Side-chain substitutions in a nanobody directed at an Anopheles cystatin domain-containing protein

The starting design was a 121-residue nanobody (VHH) modelled against a cystatin domain-containing protein from Anopheles, lying with its CDR2 and CDR3 loops across the target's strands and neighbouring helices. Nothing was measured: all structures and outcomes came from structure prediction.

Target sequence: MAEEQQKEELCGGVQAEDDLQNPEHDKRITTALATTDGHAGKSYKMHSVTKQVVAGMKYVYIISFESDDSDQKYMISVWERPWLKDPAEAQIITFKEYTPNE

Starting nanobody: QVQLVESGGGLVQPGGSLRLSCAASGITLSDYNMGWYRQAPGKQRELVARSRYRIKNIYADSVKGRFTISRDNDKSTVYLQMNSLKPEDTAVYYCNIILIDDYLGTISESWGQGTQVTVSS

Co-folded model of the target and the binder:
Amino acid sequence: MAEEQQKEELCGGVQAEDDLQNPEHDKRITTALATTDGHAGKSYKMHSVTKQVVAGMKYVYIISFESDDSDQKYMISVWERPWLKDPAEAQIITFKEYTPNE
Amino acid sequence: QVQLVESGGGLVQPGGSLRLSCAASGITLSDYNMGWYRQAPGKQRELVARSRYRIKNIYADSVKGRFTISRDNDKSTVYLQMNSLKPEDTAVYYCNIILIDDYLGTISESWGQGTQVTVSS
Repeated sequence: MAEEQQKEELCGGVQAEDDLQNPEHDKRITTALATTDGHAGKSYKMHSVTKQVVAGMKYVYIISFESDDSDQKYMISVWERPWLKDPAEAQIITFKEYTPNE
Repeated sequence: QVQLVESGGGLVQPGGSLRLSCAASGITLSDYNMGWYRQAPGKQRELVARSRYRIKNIYADSVKGRFTISRDNDKSTVYLQMNSLKPEDTAVYYCNIILIDDYLGTISESWGQGTQVTVSS
């Protein structure tokens, strides 16, 4: 009830983030890439950001790597619970290939 | 409903080994995160190890080099190989799964009931 009553009409309370220039997004993406197998330190283009209020905040980034010959996109999810002291718990990161619907 | 079934706990002497298993059922999601936590009497639950698709495994400093997390994606099962066990490893070990729905981007978290590991002479 309460977690969805004051949000935009996106599924599950997901909201588009308008400020792709916010440096906190680059910090999250850079940290996430450092935890992957093979993508640490890569330059990227940020295509979109969404956020969702959960226990904490979940951000979903759609990116592409500037070093790639293709337009392959990737999805990075970062679930932040900043009150947790262990960094491995305070940020739960996922990384996968992303294919747009169509 | 996700169900987690833990097994492999028991009593072992210092320096010994145990292998814990955690099987998840009731899931069809492709992007999941499974891990092991432990809680000794009177202490807070702490992360021991975490495995996730295409992400480096994470270990608590106290278990690095002694414990190894691995997974069998076909069975949605994660294992914790515990070598060179010490009395301070005595705890209830809990399996945890975090499910991320790729389509909706939603998150859910589930816990097992725990399995006791006792390291004593």

Residues were numbered sequentially along each chain, without an antibody numbering scheme. Binder Tyr37, Leu47 and Arg50 surrounded target Glu89, while binder Ile55, Lys56 and Ile58 met the target around Thr35, Phe95 and Ala88. In CDR3, Ile98 and Ile107 rested on target Trp79, and Asp102 and Glu109 formed salt bridges with target Lys96 and Arg81, respectively. Each mutant was made from, and compared with, the best design so far, termed the incumbent.

I55L changed a CDR2 isoleucine that lay against target Thr35, Ile93 and Phe95. The model predicted greatly improved binding, and the mutant became the incumbent. Leu55 kept those neighbours and added target Thr36 and Thr94, while binder Arg52 settled against target Thr35. Leucine branches farther from the backbone than isoleucine, which probably fitted this largely nonpolar site better.

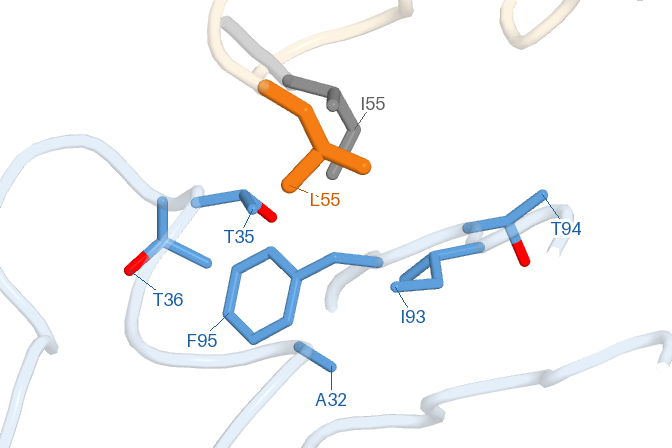
I55L beside target Thr35, Thr36, Ile93, Thr94 and Phe95, with the old side chain in gray, the new one in orange and target residues in blue. These views use one predicted model apiece and draw its polar contacts as dashes; the discussion ignores those that don't recur across predictions.

Y103R replaced a CDR3 tyrosine that touched target Met75 and Tyr98. Predicted binding resembled that of the incumbent, which was retained. Arg103 found no stable partner, suggesting that the tyrosine's contacts had contributed little.

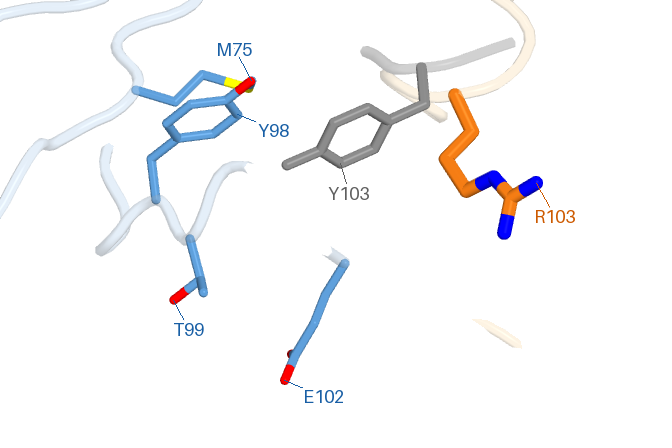
Y103R with target Met75, Tyr98, Thr99 and Glu102.

N33Y enlarged a CDR1 residue that only grazed target Ile92, Ile93 and Thr94. This mutant was expected to bind far less strongly and was discarded. The model could not place it reliably, perhaps because the gap beside the target strand was too narrow for an aromatic ring.

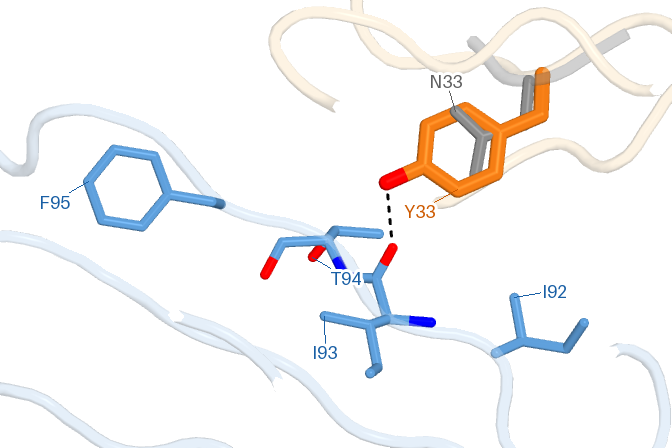
N33Y beside target Ile92, Ile93, Thr94 and Phe95.

R52F removed the CDR2 arginine resting on target Thr35. The computed consequence for complex formation was a large loss. Phe52 lay on target Ile92 instead. Binder Arg50 also met that residue and lost its salt bridge to target Glu89, while binder Leu47 touched target Ala88. The new nonpolar contacts apparently did not compensate for the disturbed charge pair.

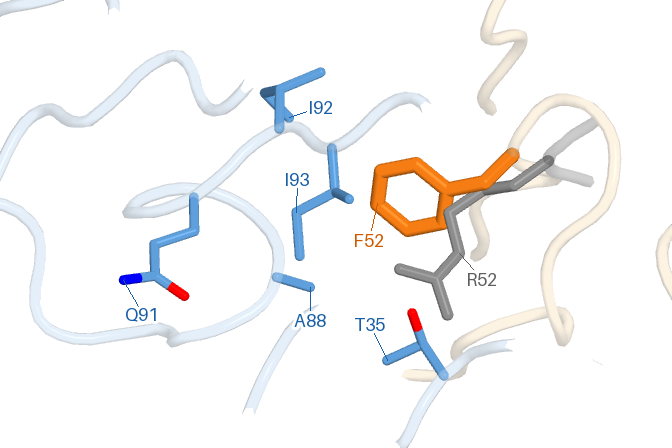
R52F among target Thr35, Ala88, Gln91, Ile92 and Ile93.

I100F put a ring in place of a CDR3 isoleucine that contacted target Thr94. The model indicated essentially unaltered binding, and the incumbent stood. Phe100 spread over target Lys58, Ser77, Trp79, Ile92 and Thr94, and the backbone of binder Thr106 hydrogen-bonded to target Lys58. However, binder Arg52 left target Thr35, binder Ile107 left target Val54, and binder Asp102 lost a salt bridge to target Lys58. These gains and losses may have cancelled.

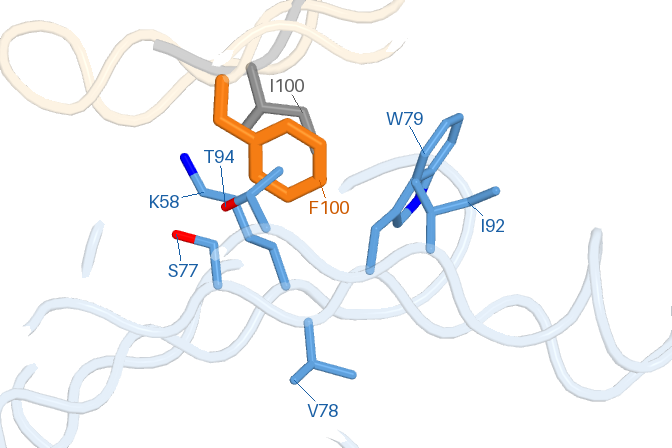
I100F with target Lys58, Ser77, Trp79, Ile92 and Thr94.

L55Y altered the leucine seated between target Thr35 and Thr36 and the strand from Ile93 to Phe95. Predicted binding fell far behind that of the incumbent, and no dependable binding arrangement emerged. Tyrosine was probably too long and rigid for a site that accommodated branched aliphatic side chains.

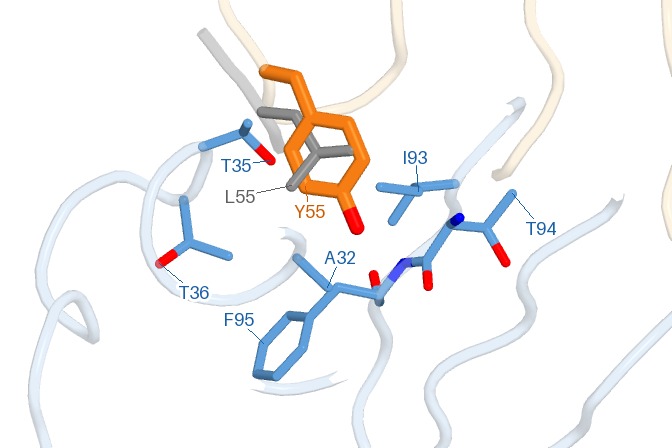
L55Y with target Ala32, Thr35, Thr36, Ile93 and Phe95.

I98V and I100F were combined, changing the isoleucines that lay on target Trp79 and Ile92 and on target Thr94, respectively. The mutant was predicted to bind less strongly and was set aside. Val98 kept the same partners, Phe100 spread as before, and binder Ile107 again left target Val54. Since I100F alone had been neutral, the shorter Val98 was the likely cause, at least alongside Phe100, perhaps through looser packing.

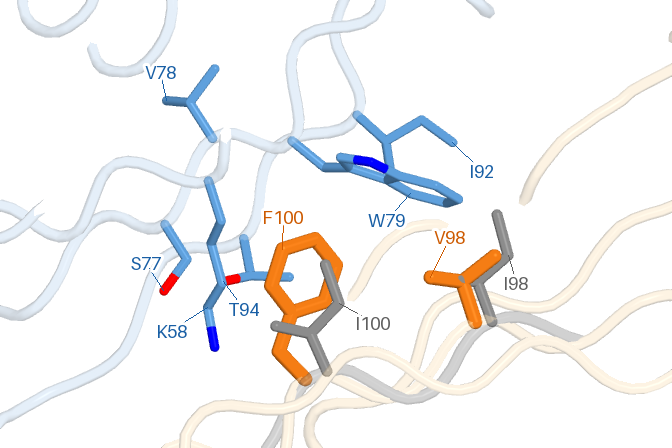
I98V and I100F with target Lys58, Ser77, Trp79, Ile92 and Thr94.

Y103F removed the hydroxyl from the tyrosine next to target Met75 and Tyr98. In the model this made no appreciable difference to complex formation, so the incumbent was kept. Like arginine, phenylalanine made no lasting target contact, again suggesting that this side chain mattered little at this stage.

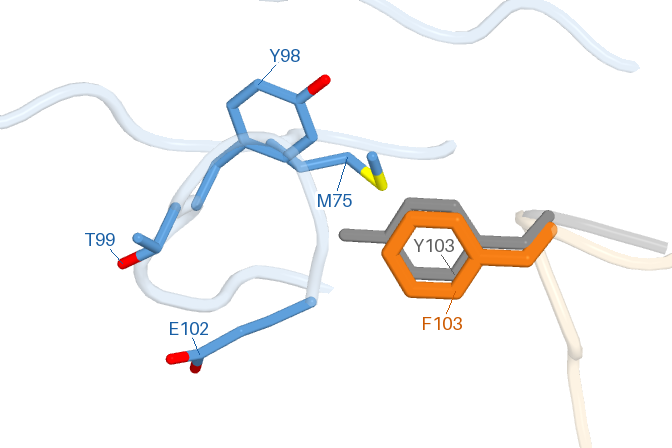
Y103F near target Met75, Tyr98, Thr99 and Glu102.

L55P and D102S together replaced the leucine between target Thr35 and Phe95 and an aspartate that paired with target Lys58 and Lys96 and touched Met75. The model predicted severely impaired binding and gave no reliable complex. Proline could have distorted CDR2 and underfilled the leucine's site, and serine removed a charge, but the two effects could not be separated.

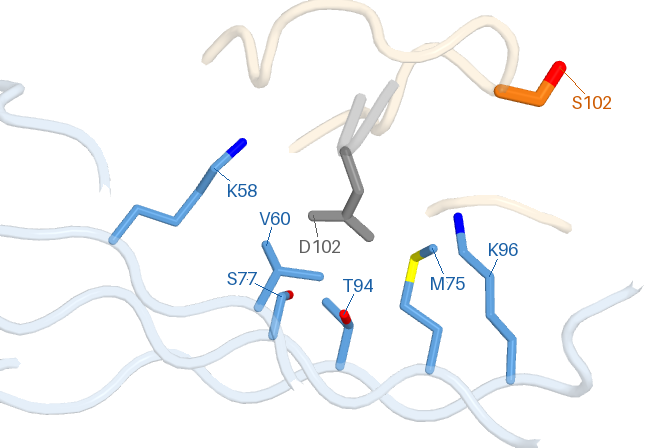
D102S, in the mutant overlaid on the incumbent's pose, with target Lys58, Met75, Ser77 and Lys96.

N33P changed the asparagine at the edge of target Ile92, Ile93 and Thr94. Predicted binding surpassed that of the incumbent, and this mutant, carrying Leu55 and Pro33, replaced it. Pro33 packed against target Thr94. Binder Tyr53 gained contact with target Lys96 and a hydrogen bond to Glu97, although binder Arg52 left target Thr35. A compact ring probably fitted where tyrosine had not, and may also have steadied the loop.

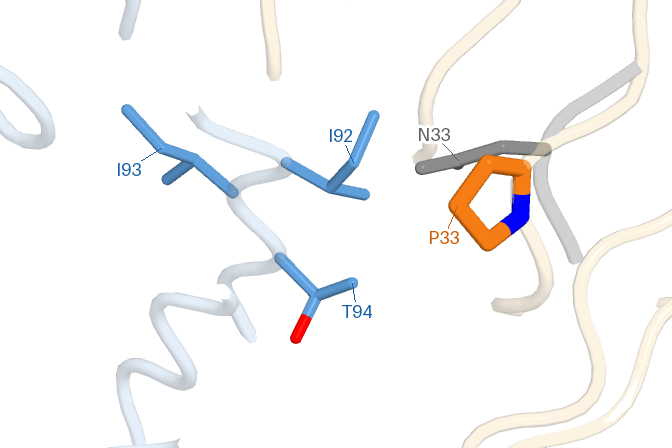
N33P beside target Ile92, Ile93 and Thr94.

G105A added a methyl group to a CDR3 glycine whose backbone hydrogen-bonded to target Gln52. The mutant was expected to bind about as strongly and was not adopted. Ala105 kept that bond and touched target Gly12, and the backbone of binder Asp101 bonded to target Lys58. There appeared to be room for the methyl group but little to gain from it.

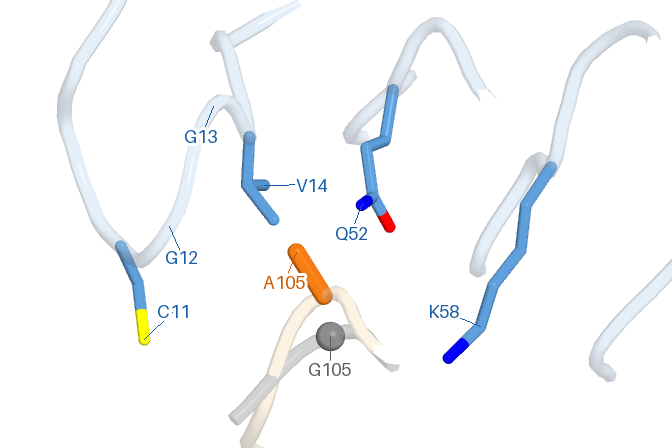
G105A with target Gly12, Val14, Gln52 and Lys58.

Y53I and L55N changed both the tyrosine engaging target Lys96 and Glu97 and the leucine between target Thr35 and Phe95. The predicted result for complex formation was a large loss. Ile53 scarcely reached target Phe95, and Asn55 exchanged the leucine's packing for a hydrogen bond to target Thr35. Binder Asp31 lost a salt bridge to target Lys96, and binder Arg54 left target Phe95. New contacts from binder Arg50 to target Ile92 and from binder Arg52 to the backbone of target Ile93 evidently did not compensate. Either substitution could have been responsible, since one removed a hydrogen-bonding ring and the other put an amide in a largely nonpolar site.

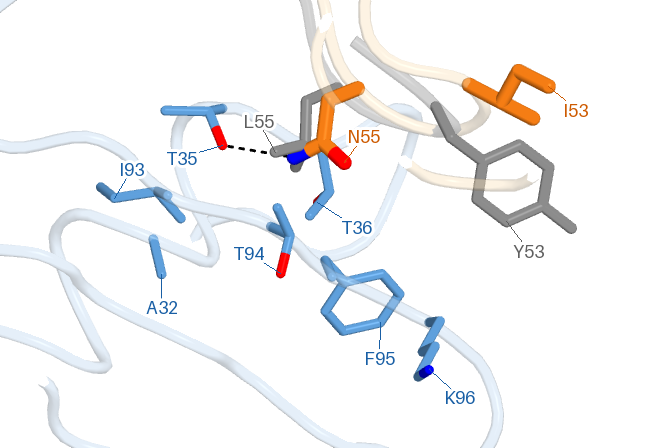
Y53I and L55N with target Thr35, Thr36, Ile93, Phe95 and Lys96.

R54F and I107M replaced a CDR2 arginine that lay on target Phe95 and paired with Glu97, and a CDR3 isoleucine on target Val54, Lys58 and Trp79. Modelled binding was greatly impaired, and the incumbent remained. Both new residues kept their packing partners, but the salt bridge disappeared and binder Tyr53 lost hold of target Lys96 and Glu97. The loss of polar contacts around target Glu97 offered a plausible explanation, although a cost from Met107 was not excluded.

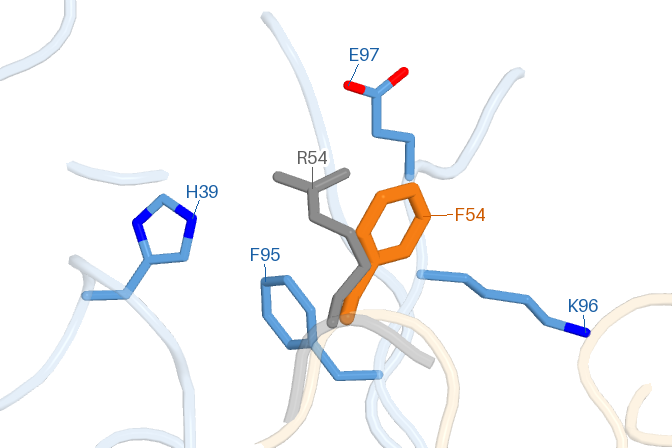
R54F with target His39, Phe95, Lys96 and Glu97.

D102Y and G105H introduced rings at two CDR3 positions. Asp102 had paired with target Lys58 and Lys96, touched Met75 and hydrogen-bonded to Ser77, while Gly105 bonded through its backbone to target Gln52. Predicted binding trailed that of the incumbent. Tyr102 lay on target Met75, Ser77 and Lys96 and hydrogen-bonded to Thr94, while His105 kept the backbone bond and packed against target Val14 and Gln52. The salt bridges were gone, but the added bulk at either position might equally have strained the loop.

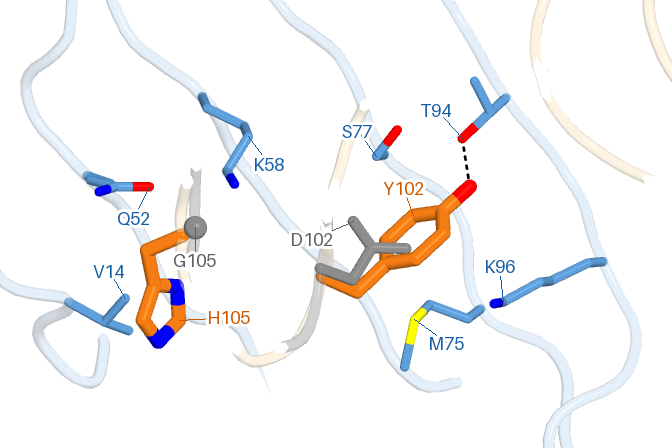
D102Y and G105H with target Val14, Gln52, Lys58, Met75, Ser77, Thr94 and Lys96.

K56R changed a CDR2 lysine that rested on target Thr35 and shared a backbone hydrogen bond with it. The mutant was predicted to bind about as strongly, and the lysine was kept. Arg56 reproduced both interactions, as might be expected when one long basic side chain replaces another and the hydrogen bond involves only the main chains.

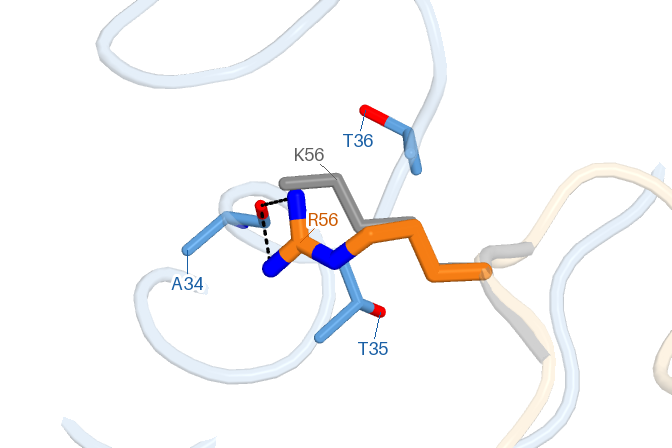
K56R beside target Ala34, Thr35 and Thr36.

D102H and I107P replaced the aspartate paired with target Lys58 and Lys96 and the isoleucine on target Val54, Lys58 and Trp79. The computed effect on complex formation was a gain, and the mutant became the incumbent. His102 gave up the aspartate's contacts for a backbone hydrogen bond to target Lys58, while Pro107 retained the isoleucine's partners. Binder Glu109 regained its salt bridge to target Arg81, and binder Gly105 lost its bond to target Gln52. The pair may have set CDR3 in a better-fitting shape, but neither substitution could be credited alone. The aspartate's salt bridges were evidently dispensable in this combination.

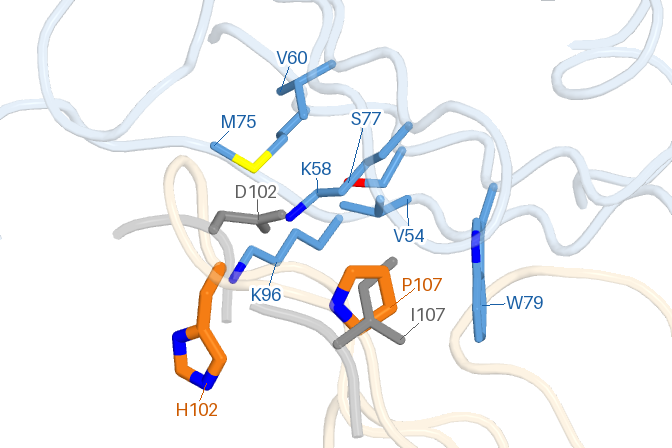
D102H and I107P with target Val54, Lys58, Met75, Ser77, Trp79 and Lys96.

The best design overall carried N33P, I55L, D102H and I107P. It was predicted to bind far better than the starting design, and its interface was modelled with confidence.

Final nanobody: QVQLVESGGGLVQPGGSLRLSCAASGITLSDYPMGWYRQAPGKQRELVARSRYRLKNIYADSVKGRFTISRDNDKSTVYLQMNSLKPEDTAVYYCNIILIDHYLGTPSESWGQGTQVTVSS

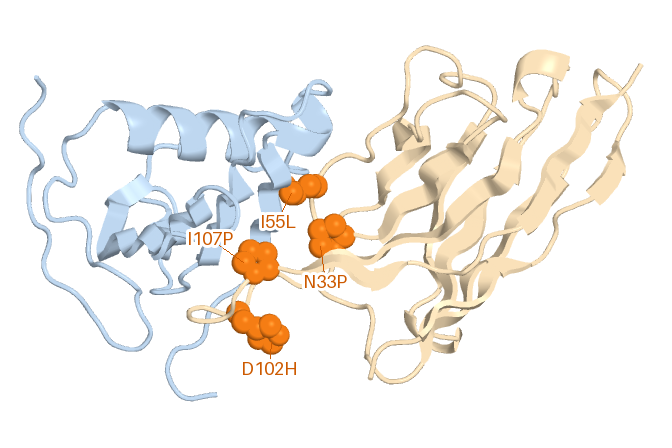
The final complex, with the target in pale blue, the binder in pale orange and side chains that differ from the start as orange spheres.

The predictions favored a binder that fitted closely along the target strand from Ile92 to Glu97. Binder position 55 was best served by leucine, a medium-sized aliphatic residue wedged between that strand and target Thr35 and Thr36, and position 33 by a compact proline against target Thr94. Binder Asp31, Tyr53 and Arg54 supplied charged and hydrogen-bonding partners for target Lys96 and Glu97, while binder Tyr37 and Arg50 held target Glu89. In CDR3, the model favored nonpolar cover for target Trp79 from Ile98 and Pro107, the latter tested only together with His102. Backbone hydrogen bonds to target Lys58 and a salt bridge from binder Glu109 to target Arg81 completed this side of the interface.

The predictions argued against tyrosine at binder positions 33 and 55, phenylalanine at 52 and, less certainly, shortening Ile98 or removing the polar partners of target Glu97. Positions 56, 100, 103 and 105 tolerated the single substitutions tried without computed benefit, so enlarging a side chain to touch more of this target was not in itself favored.